User: A histidine, flanked by a glutamate and another histidine, sits in a loop of this bacterial cupin domain-containing protein. I want to understand how a nanobody fits against it.

The target is: MGVIHRKLPGKYEWENTDLVTYDKPTVKGVSKRVLIGPKDGATGIAMRYFEVQPGGSSAFEHHPEIHQVYVLMGRGKVLLGTEWHQIAEGDVVYIEPDEQHQLQAAPDAPLGFICVAPKP

The starting nanobody is: EVQLAESGGGLVEPGGSLRLSCAASGRISRIYQMGWGRQAPGKQRELVATISSRGITGYVDSVKGRFTISRDNAKNTVYLQMNSLKPEDTAVYYCNAGLRSDDDFGDESWGQGTQVTVSS

Predicted starting complex, target first:
């Protein structure tokens, strides 16, 4: 049977999801919650919520796995290949296989986004 | 585990060139991306160039057009050709390997670092 993880009122937190934070040279001010994944019996595809604190950034990377991104709140920018693009709440982004990418929050605003990706 | 061994650093005049090398050994099948990061005095470490197993390259703006990353898959070695060096390129340069894992930002391995000094 499927599951429902209720979003807490006024927060970007969901019931029965664990917070993971990243503190390393290549990822700054980033947290993650797996919204639907292995704990729910879902395999092959994971839906995650990432939050980037103001001035923070995800990894500067490229890999075979695609990303489908929905910006849930805030604003920032995304690197696609060689160019940066401004993004804000409501925008959607597709990241191609092996495309260089990085997401950064604005200096004065957070960036929260849903990311759906294959799980290898 | 993955081990990374860098070489090629040194002292060079502005406008000069250096070529860094990094040999990977150990569980190299885990590597999905190789790259070079750098850490200048008083600054945070940053990735500056990356290369995928298929040879797709990415560069940050500050080195684009001056630095070239390449790889020799038979030797599990990556190279960073640094041309037109500037005093602001002075840093310890670290080889980096992005490793496949269950985590979204994965595991990574860093080399010991090699000093590059560009002095006027």
């Amino acid at each position: 049977m499927g599951v429902i993880h209720r979003k807490l009122p006024g927060k970007y937190e969901w019931e029965n999801t664990d917070l993971v934070t990243y503190d390393k040279p290549t990822v700054k001010g980033v947290s993650k919650r797996v919204l639907i994944g292995p704990k729910d019996g879902a395999t092959g595809i994971a839906m995650r919520y990432f939050e980037v604190q103001p001035g923070g950034s995800s990894a500067f990377e490229h890999h075979p796995e695609i990303h489908q991104v929905y910006v849930l709140m805030g604003r920032g920018k995304v690197l696609l290949g060689t160019e940066w693009h401004q993004i804000a709440e409501g925008d959607v982004v597709y990241i191609e296989p092996d495309e260089q990418h990085q997401l950064q929050a604005a200096p004065d605003a957070p960036l929260g986004f849903i990311c759906v990706a294959p799980k290898p | 585990e993955v081990q990374l061994a860098e070489s090629g650093g040194g002292l060079v005049e502005p406008g000069g060139s250096l070529r860094l090398s990094c040999a990977a050994s150990g569980r190299i099948s885990r590597i999905y991306q190789m790259g070079w990061g750098r850490q200048a005095p008083g600054k945070q470490r940053e990735l500056v160039a990356t290369i995928s197993s298929r040879g797709i390259t990415g560069y940050v703006d500050s080195v684009k057009g001056r630095f070239t990353i390449s790889r020799d898959n038979a030797k599990n070695t990556v190279y960073l050709q640094m041309n037109s060096l500037k005093p602001e390129d002075t840093a310890v340069y670290y080889c980096n390997a992005g490793l496949r894992s269950d985590d979204d930002f994965g595991d990574e391995s860093w080399g010991q670092g090699t000093q590059v000094t560009v002095s006027s």

Reply: That histidine is the target's H62, numbering each chain sequentially, antibody included. All the structures and outcomes here come from a structural model, so they are plausible predictions that remain unverified.

User: What does R54->K do in the nanobody's CDR2?

Reply: The mutant ranks about level with the start, which remains the current lead. Lysine, also long and positive, forms the same salt bridge with target D98.

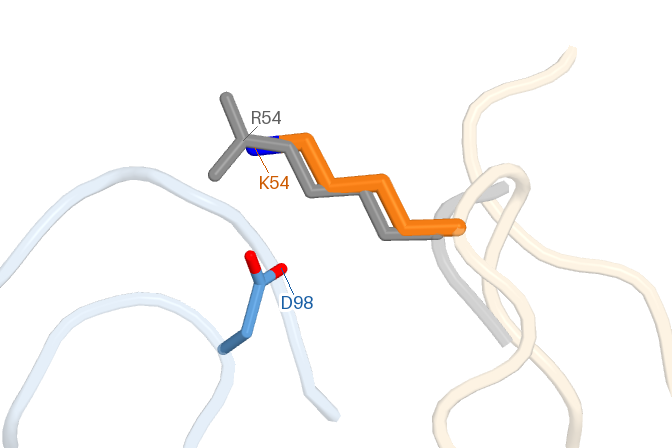
R54->K beside target D98, with the old side chain gray, the new one orange and target residues blue. Dashes in these pictures mark polar contacts in a single prediction; only those that persist from model to model count as bonds in the text.

User: And R100->Y in CDR3?

Reply: It ranks lower and is dropped. The arginine has no consistent target contact and the mutant cannot be placed reliably, so contacts offer no explanation.

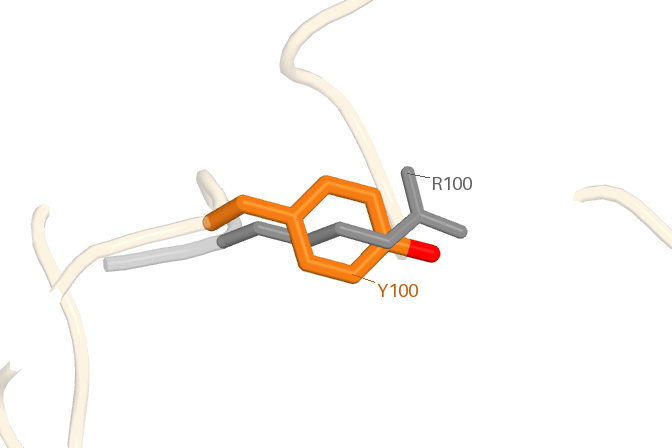
R100->Y, with no target residue near enough to draw.

User: What about E108->W, also in CDR3?

Reply: This ranks lower too. The glutamate hydrogen-bonds to target T26, which a bulky indole may be unable to imitate, though the mutant's position is uncertain.

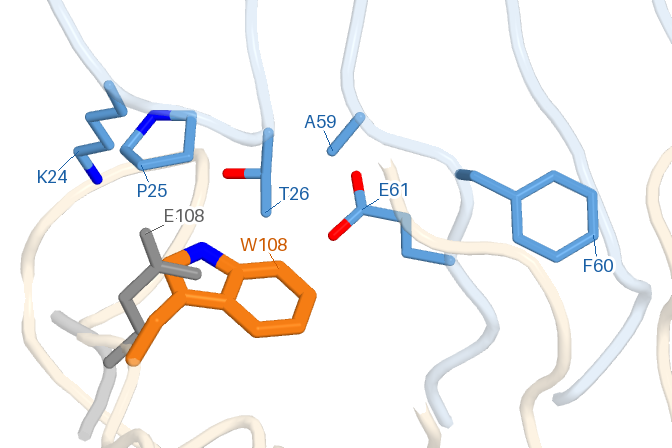
E108->W near target K24 to T26 and A59 to E61.

User: Suppose CDR3 takes G98->R and G106->Y together.

Reply: The pair ranks higher and becomes the current lead. Where glycine had no lasting contact, binder R98 forms a salt bridge with target E61 and hydrogen-bonds to T26 and the F60 backbone. Binder Y106 keeps the backbone hydrogen bond to target K24 and adds packing against K24 and A59. Both plausibly fill empty space, but this mutant cannot divide the credit.

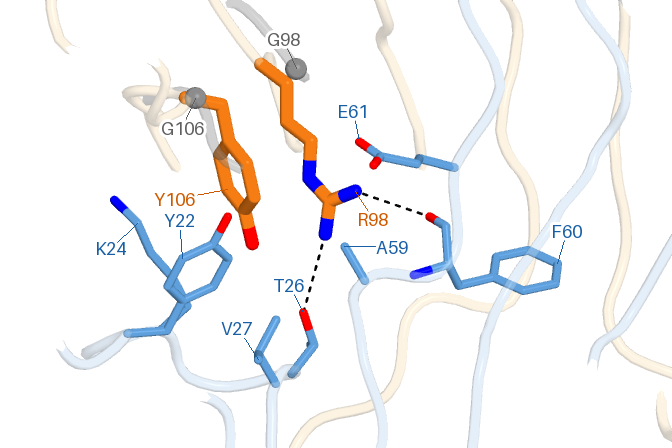
G98->R and G106->Y among target Y22, K24, T26, A59, F60 and E61.

User: How does E108->W fare on this background?

Reply: It ranks far lower. The glutamate now only grazes target K24 and P25, yet replacing it leaves no dependable model of the complex.

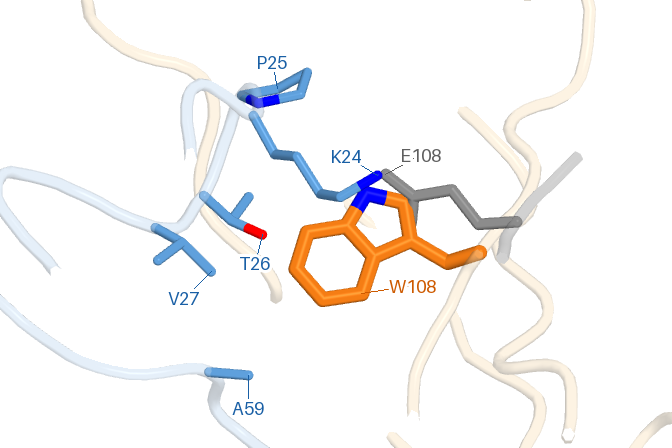
E108->W near target K24 to V27 and A59.

User: What happens with I56->S in CDR2?

Reply: The mutant ranks higher and takes over as the current lead. Isoleucine merely rests against target D98, whereas serine hydrogen-bonds to it, retaining the backbone bond to H62. Binder S52 also gains hydrogen bonds to both. A hydroxyl probably suits that carboxylate better than a hydrocarbon does here.

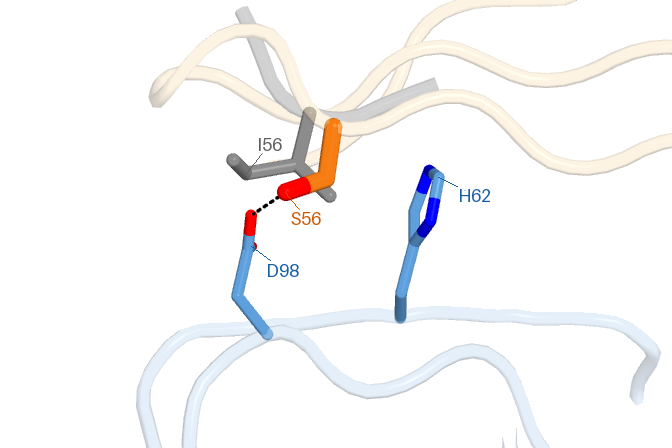
I56->S with target H62 and D98.

User: And F105->V in CDR3?

Reply: It ranks higher, so valine is carried forward. Phenylalanine lies against target V20, Y22 and K32, while valine touches only Y22, and binder D104 loses its salt bridge to K32. Those losses don't explain the gain, though a smaller side chain might let the loop settle more easily.

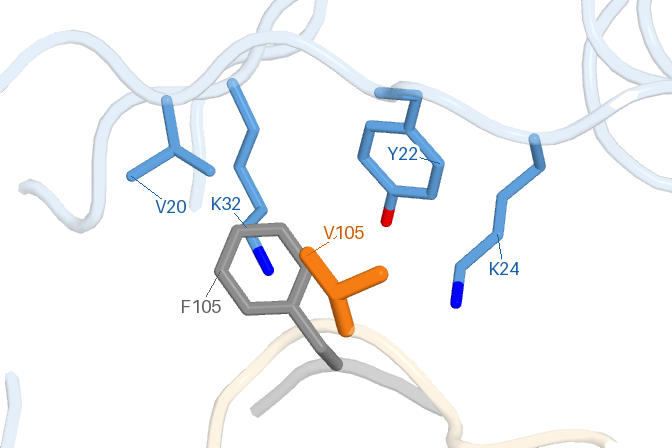
F105->V near target V20, Y22, K24 and K32.

User: What does R54->L do?

Reply: This mutant ranks higher and is now the current lead. By this stage the arginine only leans on target D98, without a salt bridge. Leucine does likewise, and binder T50 gains packing against target H62. With the charge unused, a shorter, less flexible side chain may serve better.

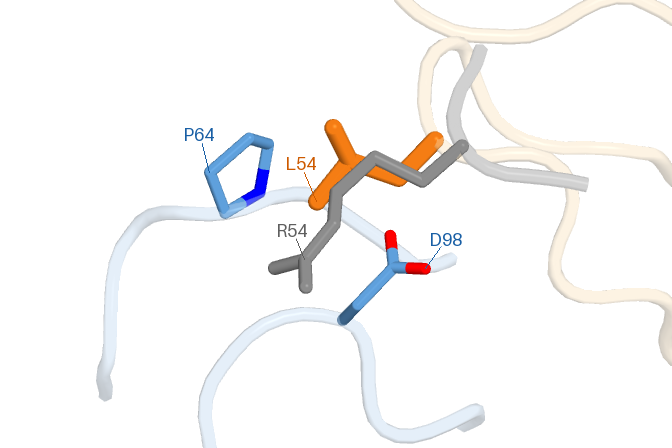
R54->L beside target P64 and D98.

User: What if Y106->G restores the glycine?

Reply: The reversion ranks lower, so tyrosine stays. The backbone bond to target K24 survives, but the ring's packing against Y22, K24 and A59 disappears, and framework Q44 and R45 lose contacts with target P25 and T26. This isolates a contribution from the tyrosine, probably through filling that space.

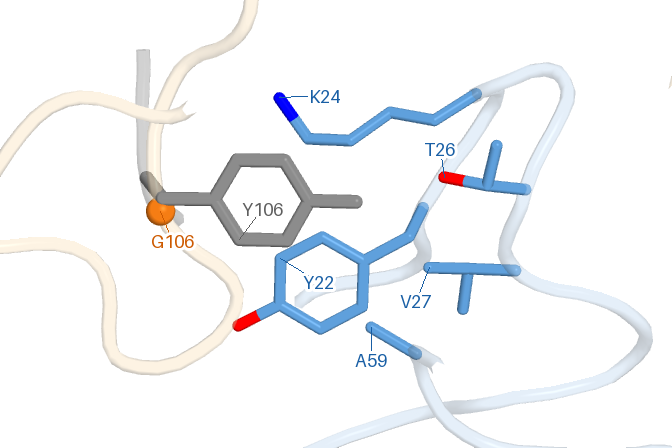
Y106->G among target Y22, K24, T26, V27 and A59.

User: How about D102->T in CDR3?

Reply: The ranking is essentially unchanged, and the aspartate is kept. It only brushes target K119, and threonine makes no persistent contact, so little seems at stake.

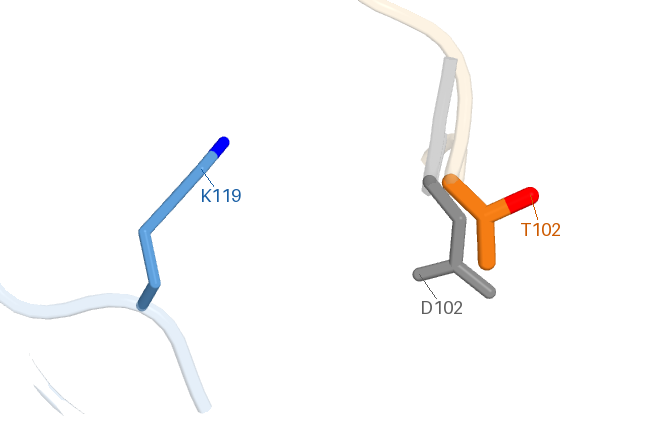
D102->T near target K119.

User: And S52->G in CDR2 combined with R98->K?

Reply: Together they rank lower and are discarded. Glycine keeps the backbone bond to target H62 but loses serine's packing there and its hydrogen bond to target D98. Lysine just lies against target E61, without arginine's salt bridge or bonds to T26 and F60. Either loss could be responsible.

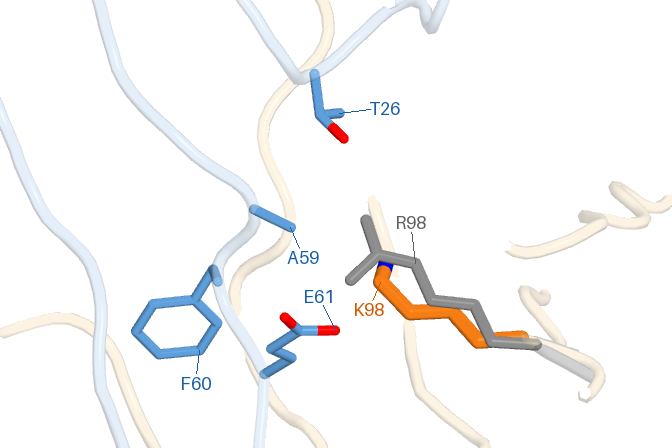
R98->K with target T26, A59, F60 and E61.

User: What comes of Y59->N in CDR2?

Reply: It ranks much the same, leaving the current lead in place. Both residues sit at the fringe of target F60, so the ring apparently adds little.

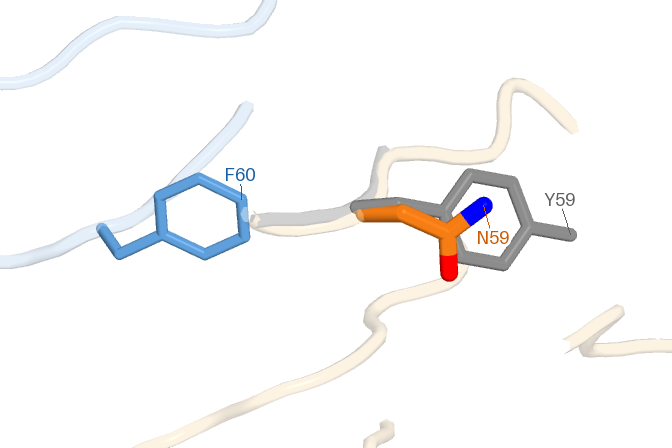
Y59->N near target F60.

User: What about S52->T alone?

Reply: That ranks far lower. Threonine still touches target H62, but the hydrogen bonds to H62 and D98 vanish, and binder L54 and S56 lose their contacts with target D98. The extra methyl probably disturbs a closely fitted turn.

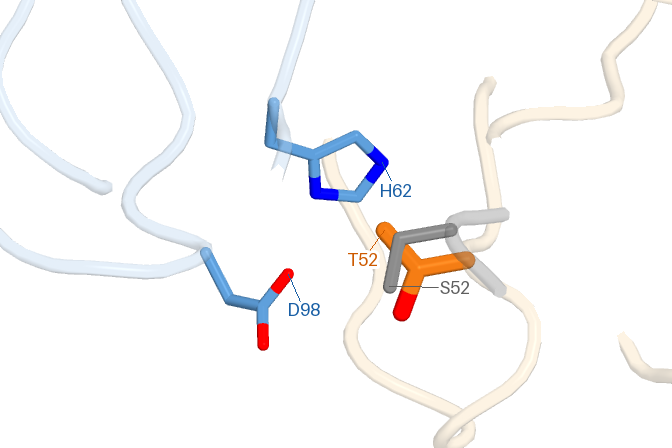
S52->T with target H62 and D98.

User: And G58->S, further along CDR2?

Reply: The mutant ranks far lower. Glycine skims target F60, H62 and Q100, and serine yields no reliable placement. There may be no room for a side chain, or the backbone may need glycine's flexibility.

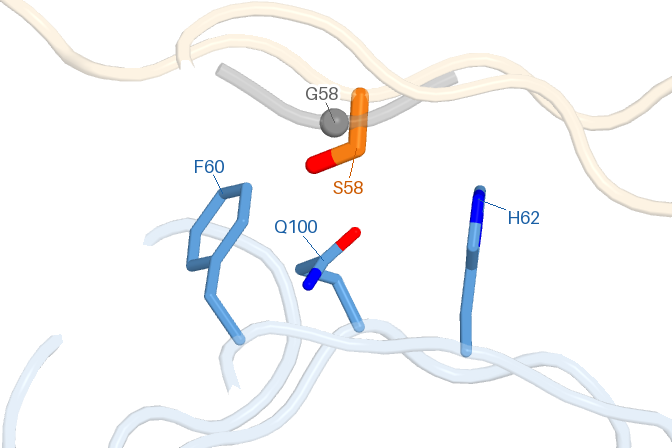
G58->S near target F60, H62 and Q100.

User: How does E108->Y do?

Reply: Far lower is where it ranks. The glutamate's light contact with target K24 and P25 gives way to an uncertain arrangement, as with tryptophan.

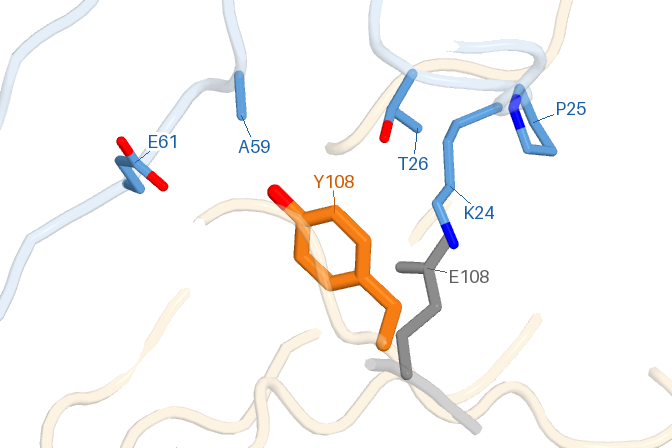
E108->Y near target K24 to T26, A59 and E61.

User: What about I51->L in CDR2?

Reply: The ranking holds steady, and isoleucine stays. These similar hydrophobic residues both make only marginal contact with target H62.

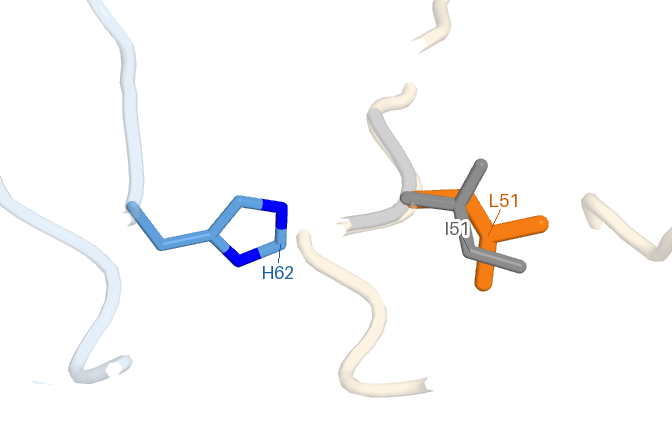
I51->L near target H62.

User: And E108->R?

Reply: It ranks far lower. Reversing the charge beside target K24 could be repulsive, but the complex is too uncertain to tell, and neutral replacements also suffer.

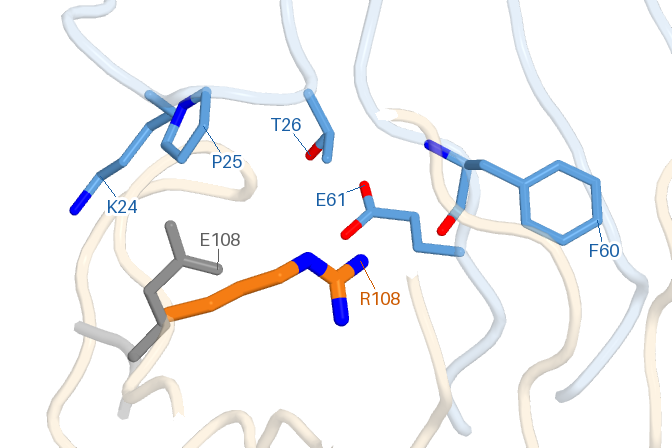
E108->R, laid onto the earlier design's pose, near target K24 to T26, F60 and E61.

User: What does E108->I do?

Reply: This one also ranks far lower, with no trustworthy placement. Aromatic, basic and aliphatic replacements all lose ground, suggesting that glutamate's charge or its effect on the loop matters more than its faint contacts imply.

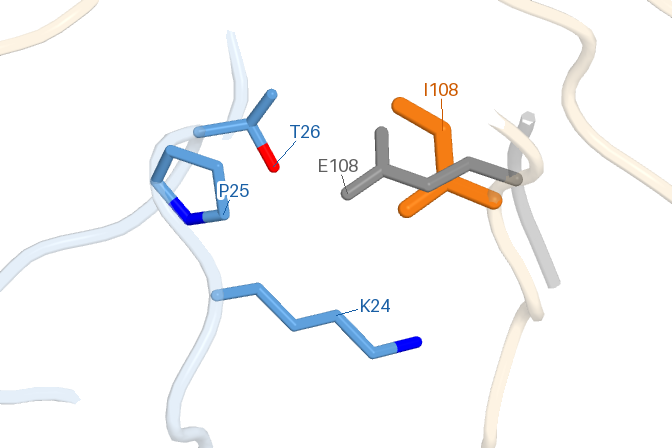
E108->I near target K24, P25 and T26.

User: And T50->G in CDR2 with D102->G?

Reply: The pair ranks far lower and is not kept. Threonine nestles against target F60 and H62 and hydrogen-bonds to H62 and Q100, while glycine hardly reaches H62. Binder G102 gains a backbone bond to target K119. Losing threonine is the likelier cause, since position 102 tolerates another substitution, but neither mutation is tested alone.

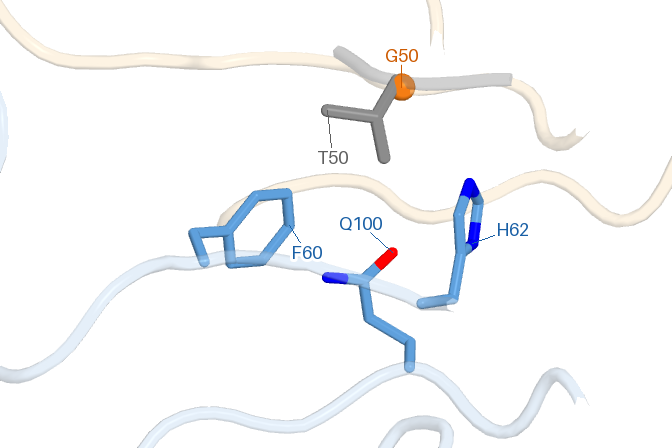
T50->G with target F60, H62 and Q100.

User: Which design comes out best?

Reply: The one carrying R54->L, I56->S, G98->R, F105->V and G106->Y. It ranks far higher than the start, and its predicted interface is moderately confident.

Its sequence is: EVQLAESGGGLVEPGGSLRLSCAASGRISRIYQMGWGRQAPGKQRELVATISSLGSTGYVDSVKGRFTISRDNAKNTVYLQMNSLKPEDTAVYYCNARLRSDDDVYDESWGQGTQVTVSS

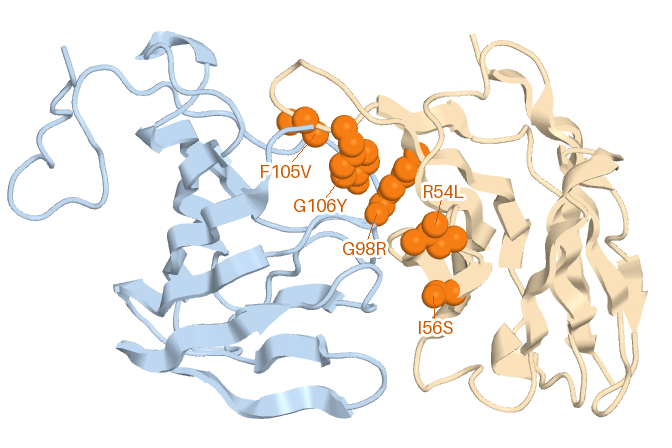
The whole final complex, with the target pale blue, the binder pale orange and side chains that differ from the start as orange spheres.

User: So what does this target want from a binder?

Reply: The predictions favor small polar side chains around target H62, D98 and Q100, namely binder T50, S52 and S56, with leucine at 54 and glycine at 58. Target E61 is met by binder Y32, Q33 and R98, that arginine also reaching target T26, although its individual contribution is never isolated.

Around target Y22 and K24, they favor a compact valine at binder 105 and a tyrosine ring at 106, with framework Q44, R45 and W110 against the adjoining target loop. Binder R100, which pairs with target E65 in the final model, is worth keeping, while binder 51, 59 and 102 tolerate the single substitutions tried.

The predictions argue against branching at binder 52, adding a side chain at 58, removing the ring at 106, or replacing E108, however little it appears to touch.